Client: The target is an ANTAR domain-containing protein from Nocardiaceae: MTDNPAAELVTRTTIDRAVGVLIALRGCSPEDAFAELAAHSFRFDVSLVQSARSIVAAARGMDSANGVAGAAMTSAQQDWGSLLADRRDPFGHVA

The starting binder is: SIFKKILRKIIKKIEKIIDGPEKIINILMGILAGVTNAIKETGSPKNKKSLKKLRRKIIATLYGLIDLIDDLYKIIAELEDLIN

This is the structural model for those sequences.
Amino acid sequence: MTDNPAAELVTRTTIDRAVGVLIALRGCSPEDAFAELAAHSFRFDVSLVQSARSIVAAARGMDSANGVAGAAMTSAQQDWGSLLADRRDPFGHVA
Amino acid sequence: SIFKKILRKIIKKIEKIIDGPEKIINILMGILAGVTNAIKETGSPKNKKSLKKLRRKIIATLYGLIDLIDDLYKIIAELEDLIN
């Protein structure tokens, strides 16, 4: 399931999407976004591609996704879940 | 077919070659984490600028390795199309 060759063909695209999500969430530089993605990968012992897939899946509101290990989904929710929830309801702070 | 068996053998060799860049990526990810932390901790503007330059080079190298792996997987996909 996670080792589908077609899914591996878009590794750079997946990383670029994840970097874009982080830029939007944090308003940070692309380098800071990449470094954050890499830090997630290193800290939770998931591959860079898994880290990238997990934040993209989480940004889509998913609890699980094809090609994303459950551990990577859990760690993405841990690091980014609150930030993503705030983005989905940007006016939640007004009250 | 003998032709298809040769292609499958080539695919396995390329998959083995991919292991090298993946290992280098893992090492560079650890180095990147260390450099990112050093950027946060340094108080010297000169040292921070140098560390950010180093970080940029590490990230560029990581992107290059990722692109190489993607290209190798594209070759595998083309070979698989010939088999299937």

Consultant: Every structure and binding outcome here is predicted, and none is measured.

Client: True or false: Arg55Asn/Ile66Tyr/Asp70Leu weakens the binder's predicted hold on the target.

Consultant: True, greatly, so the starting design remains the incumbent. Its Arg55 forms a salt bridge with target Asp32, Ile66 rests against target Arg12 and Ile15, and Asp70 hydrogen-bonds to target Thr11 and the Arg12 backbone. The variant cannot be placed reliably, and no single mutation can be blamed.

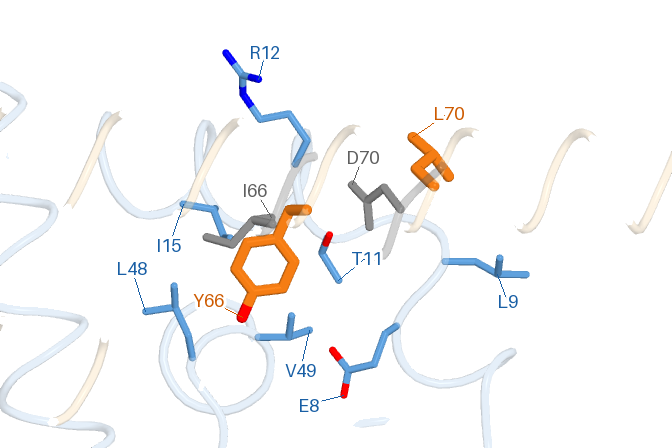
Ile66Tyr and Asp70Leu near target Thr11, Arg12 and Ile15, with old side chains gray, new ones orange and target residues blue. In every panel, a dashed line is a polar contact in that particular model; only those that persist from model to model count as bonds in the text.

Client: Is the target predicted to be bound less tightly after Leu62Met?

Consultant: No, more tightly, and this becomes the incumbent. Both side chains, on the binder's second helix, touch target Phe34, while binder Asp70 loses its packing against target Thr11. The contacts don't explain the gain, though flexible methionine may fit the ring better.

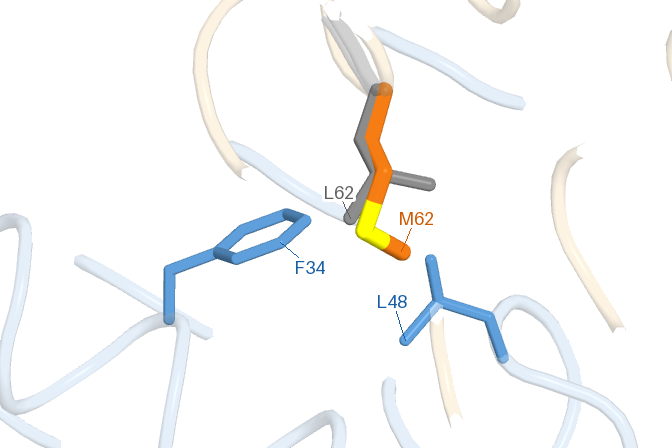
Leu62Met with target Phe34 and Leu48.

Client: What is the expected affinity change for Arg55Trp?

Consultant: An increase, so Trp55 joins Met62 in the incumbent. The salt bridge to target Asp32 gives way to packing across target Glu31, Asp32 and Ala35, and binder Leu32 now reaches Ala35 too. Covering this patch with a broad ring is probably worth more than an exposed charge pair.

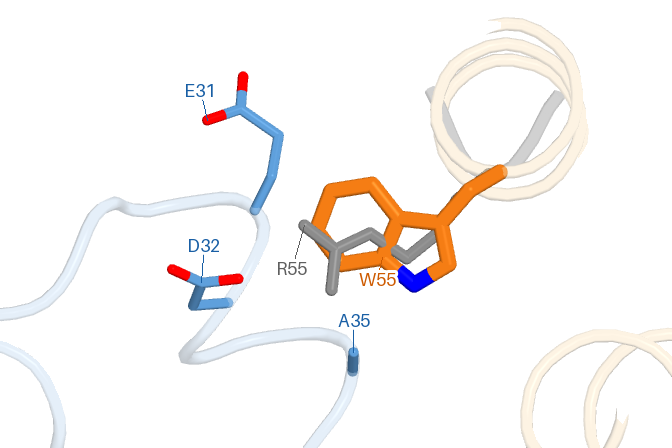
Arg55Trp with target Glu31, Asp32 and Ala35.

Client: Assume Glu22Leu/Met62Glu/Tyr73Phe is introduced. Is binding predicted to drop?

Consultant: Yes, and the incumbent stays. Leu22 gains a contact with target Val10, and Phe73 keeps tyrosine's contact with target Leu9. Glu62 still meets target Phe34, but a carboxylate against that nonpolar ring is a plausible cost, although these mutations aren't separated.

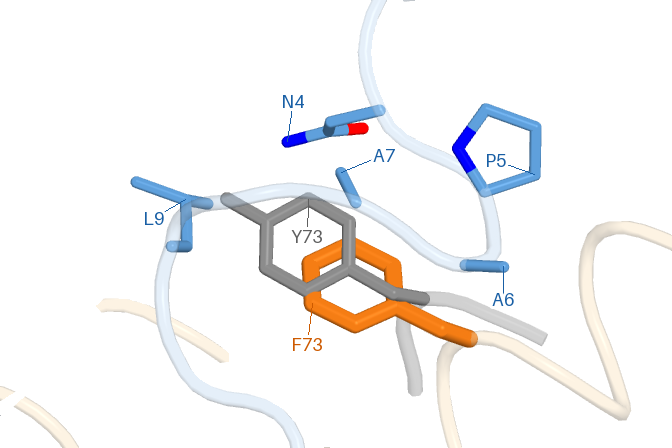
Tyr73Phe with target Asn4, Pro5, Ala6, Ala7 and Leu9.

Client: True or false: Glu22Asn/Trp55Phe/Tyr63Phe makes a weaker predicted binder.

Consultant: True, much weaker, so it is set aside. Neither residue at binder position 22 has a lasting contact, and Phe63 touches target Arg12, Ile15 and Phe34 just as tyrosine does. Phe55 keeps target Ala35 but loses Glu31 and Asp32. That smaller footprint may matter, as may the missing tyrosine hydroxyl.

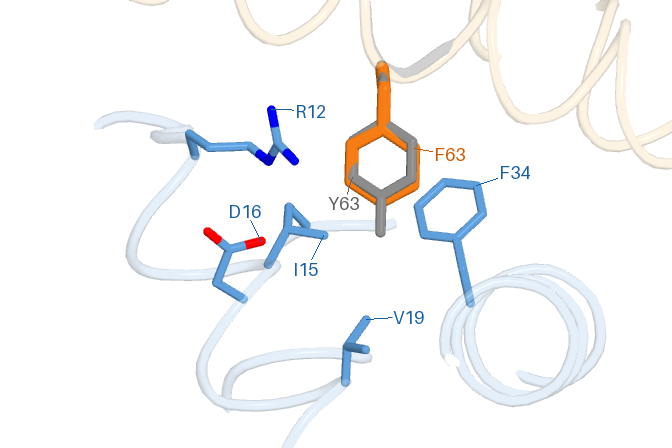
Tyr63Phe with target Arg12, Ile15, Asp16, Val19 and Phe34.

Client: Will modelled binding be looser after Ile59Asn?

Consultant: Yes, far looser, and we keep Ile59. It lies on the second helix against target Glu31 and Phe34, whereas asparagine leaves no dependable binding arrangement. A polar amide presumably cannot replace the hydrophobic cover over that ring.

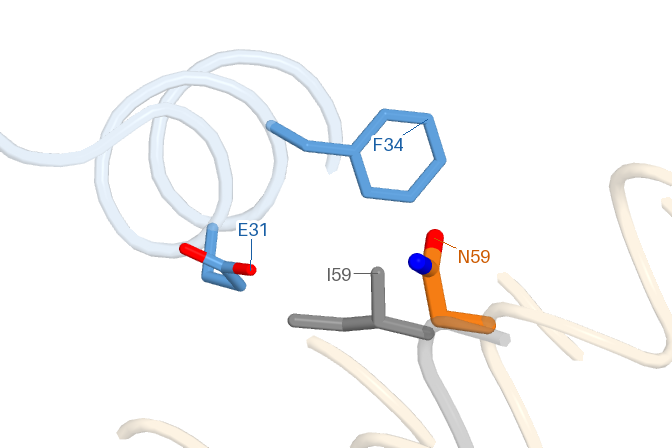
Ile59Asn with target Glu31 and Phe34.

Client: How is affinity expected to change with Met62Tyr?

Consultant: It falls sharply, so Met62 stays. Methionine's contact with target Phe34 gives way to an uncertain complex. Since leucine also fits here, the space probably suits an aliphatic chain better than a bulky, rigid ring.

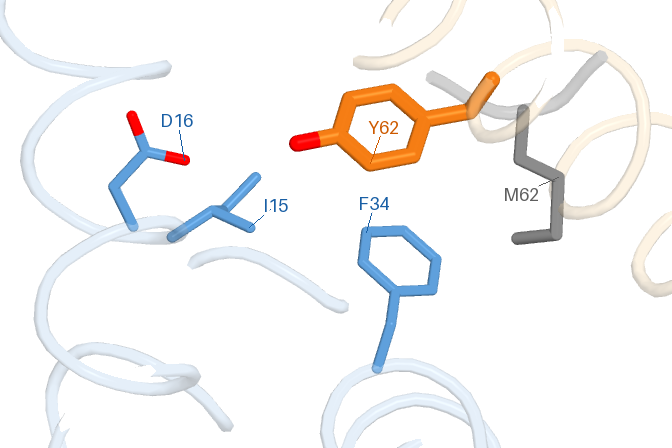
Met62Tyr with target Ile15, Asp16 and Phe34.

Client: Suppose we introduce Ile59Pro/Tyr63Gln/Asp67Glu. Is binding predicted to drop?

Consultant: Yes, steeply, leaving the incumbent in place. Binder Ile59 and Tyr63 both touch target Phe34, and Asp67 pairs with target Arg12, but the variant has no convincing placement. Proline may disrupt the helix and glutamine removes an aromatic surface; their separate effects are unknown.

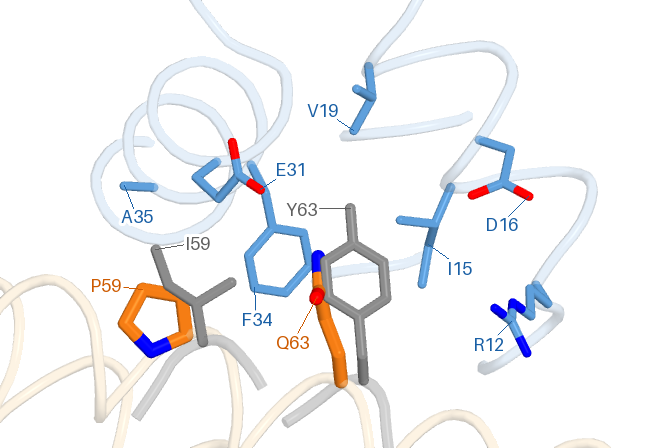
Tyr63Gln and Ile59Pro near target Arg12, Ile15, Glu31 and Phe34.

Client: True or false: Leu32Asn lowers predicted affinity.

Consultant: False; it barely shifts, and the incumbent keeps Leu32. This first-helix leucine contacts target Phe34 and Ala35, while asparagine only grazes Ala35. That packing appears dispensable, unlike Ile59's.

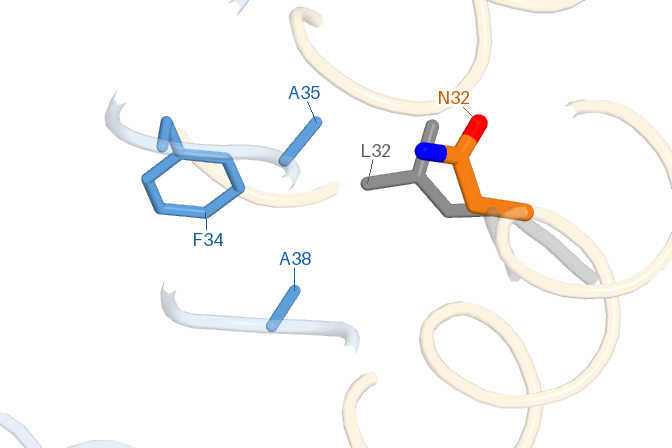
Leu32Asn with target Phe34, Ala35 and Ala38.

Client: Should we expect looser binding after Ile18Asp/Ala33Phe/Thr36Lys?

Consultant: Yes, so none is retained. On the first helix, Ala33 brushes target Phe42 and Thr36 brushes target Ala35. Their larger replacements make no sustained contact, and position 18 makes none either way. Binder Asp70 gains hydrogen bonds to target Thr11 and Arg12, so the contacts give no clear explanation for the decline.

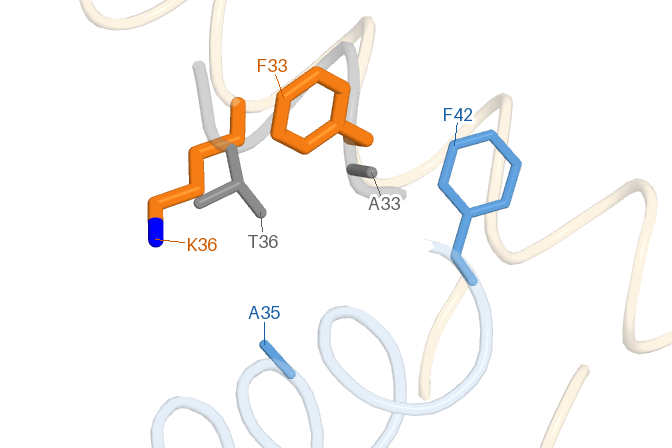
Ala33Phe and Thr36Lys with target Ala35 and Phe42.

Client: What affinity change is predicted for Met29His?

Consultant: A large decrease, and the incumbent stands. Met29, on the first helix, nestles against target Ala38, Ser41 and Leu48. Histidine hydrogen-bonds to Ser41 and the Ala38 backbone and touches target Phe42, but loses Leu48, while binder Leu32 loses target Ala35. The polar ring may fit poorly enough to outweigh its new bonds.

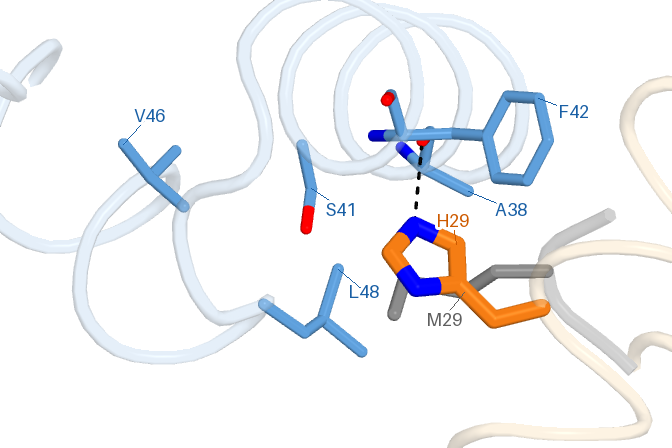
Met29His with target Ala38, Ser41, Phe42 and Leu48.

Client: Assume Ile66Leu is made. Is binding predicted to drop?

Consultant: No, it stays about level, and Ile66 is kept. In the incumbent, isoleucine contacts target Val10, Arg12 and Phe34; leucine only skims target Ile15 and Phe34. Similar size and hydrophobicity may be enough here.

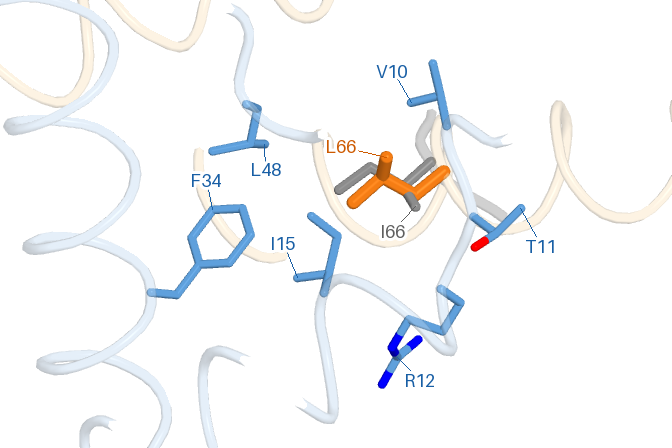
Ile66Leu with target Val10, Arg12, Ile15 and Phe34.

Client: True or false: Ile66Trp weakens computed binding.

Consultant: True, severely, so Ile66 stays. In place of its packing against target Val10, Arg12 and Phe34, no credible complex emerges. Tryptophan probably overfills the space, which would also fit the earlier variant containing Tyr66.

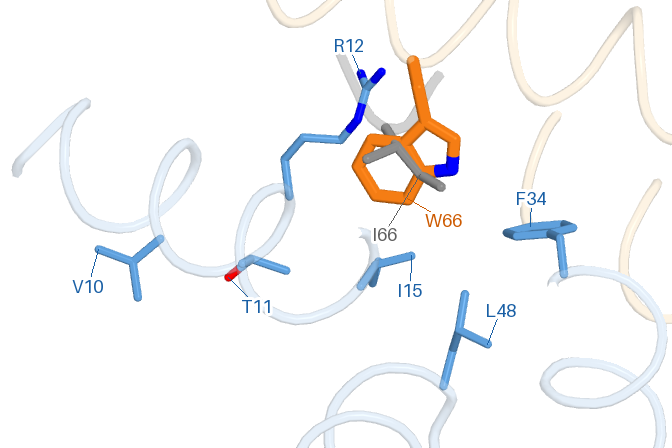
Ile66Trp with target Val10, Arg12, Ile15 and Phe34.

Client: Is the target predicted to be held less tightly after Ile69Phe?

Consultant: Yes, less tightly, and it isn't adopted. Phenylalanine turns a glancing contact with target Val10 into fuller packing. Binder Asp70 also gains packing and a backbone hydrogen bond with target Arg12, and binder Tyr73 bonds to the Val10 backbone. These added contacts leave the loss unexplained.

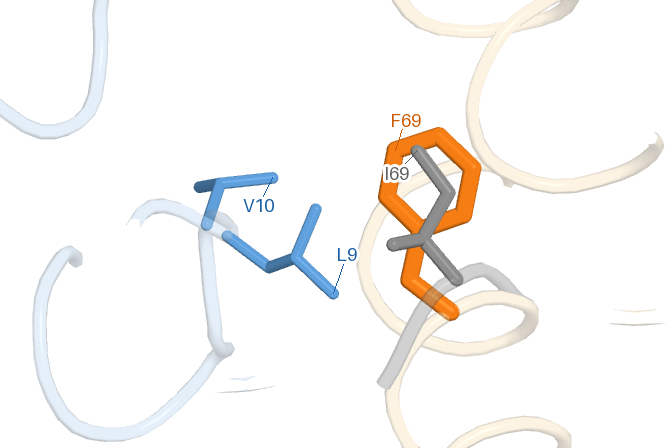
Ile69Phe with target Leu9 and Val10.

Client: What is the expected affinity change for Trp55Pro/Tyr63Ile/Asp67Glu?

Consultant: A large decrease, so the incumbent is unchanged. Pro55 loses tryptophan's contacts with target Glu31, Asp32 and Ala35. Ile63 keeps target Phe34 but loses Arg12 and Ile15, while Glu67 preserves the salt bridge to Arg12. Losing the aromatic rings and putting proline in a helix are plausible causes.

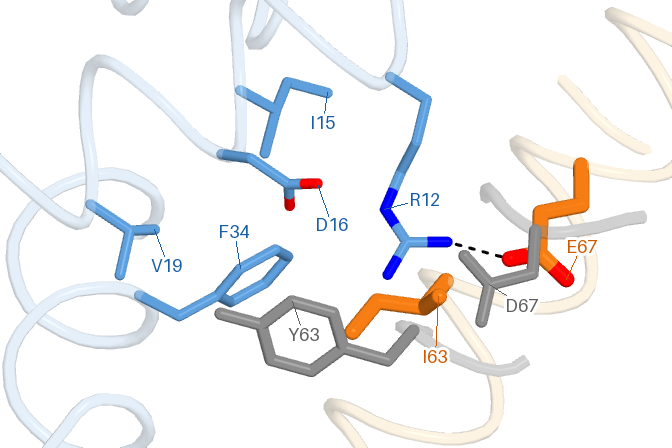
Tyr63Ile and Asp67Glu near target Arg12, Ile15 and Phe34.

Client: Assume Ile2Pro/Asn26Lys/Met29Ala is introduced. Is binding predicted to drop?

Consultant: No, it's predicted to rise, making this the incumbent. Binder position 2 stays clear of the target, but Lys26 forms a salt bridge with target Asp45 where asparagine had no stable partner. Ala29 keeps target Ala38 and gives up Ser41 and Leu48. Binder Ile25 now meets Leu48, Ala33 meets target Ala39, and Asp70 meets target Val10. The smaller side chain may let the first helix settle against the target, but no mutation can be credited alone.

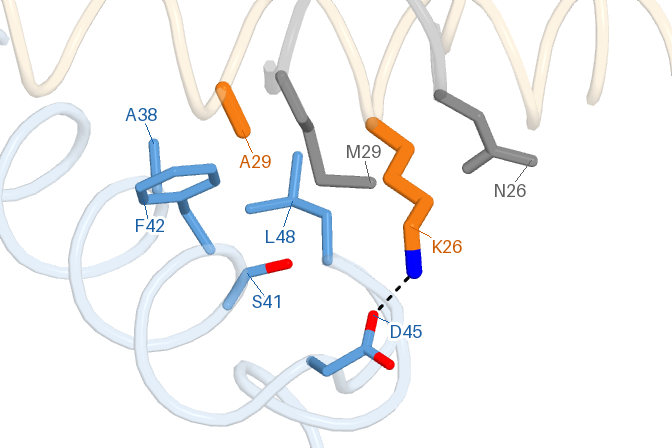
Met29Ala and Asn26Lys with target Ala38, Ser41, Asp45 and Leu48.

Client: Which design is best overall?

Consultant: That one, which carries Ile2Pro/Asn26Lys/Met29Ala/Arg55Trp/Leu62Met and is predicted to bind far better than the start, with a confidently modelled interface: SPFKKILRKIIKKIEKIIDGPEKIIKILAGILAGVTNAIKETGSPKNKKSLKKLWRKIIATMYGLIDLIDDLYKIIAELEDLIN

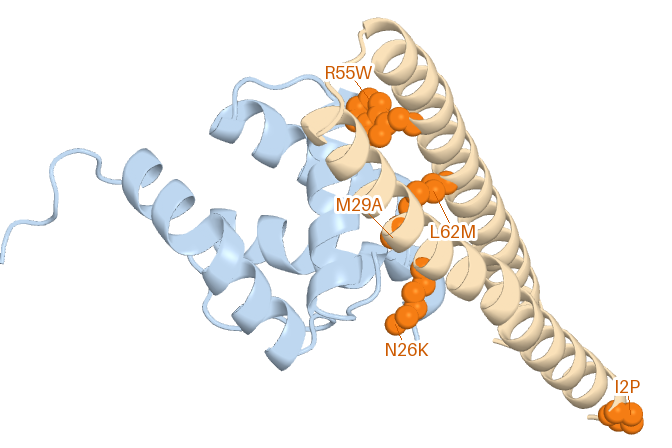
The final complex, with the target pale blue, the binder pale orange and side chains that differ from the start as orange spheres.

Client: What does this target want from a binder?

Consultant: The predictions favor hydrophobic cover around target Phe34, supplied by the binder's second helix: isoleucine at 59, methionine at 62, and isoleucine or leucine at 66. Tyr63 also covers it, and every replacement there fares much worse, though always alongside other mutations. Position 55 favors tryptophan spread over target Glu31, Asp32 and Ala35.

Polar contacts flank this core in the best model: binder Asp67 pairs with target Arg12, Asp70 hydrogen-bonds around target Thr11 and Arg12, and Lys26 pairs with target Asp45. On the first helix, Lys26 and a small Ala29 are favored as part of one combination, while position 32 tolerates asparagine.

The predictions argue against asparagine at binder position 59, histidine at 29, bulky rings at 62, 66 and 69, and probably charge at 62 or proline within the second helix. Extra contacts alone do not ensure tighter predicted binding; side chains that suit the size and polarity of their site appear to matter more.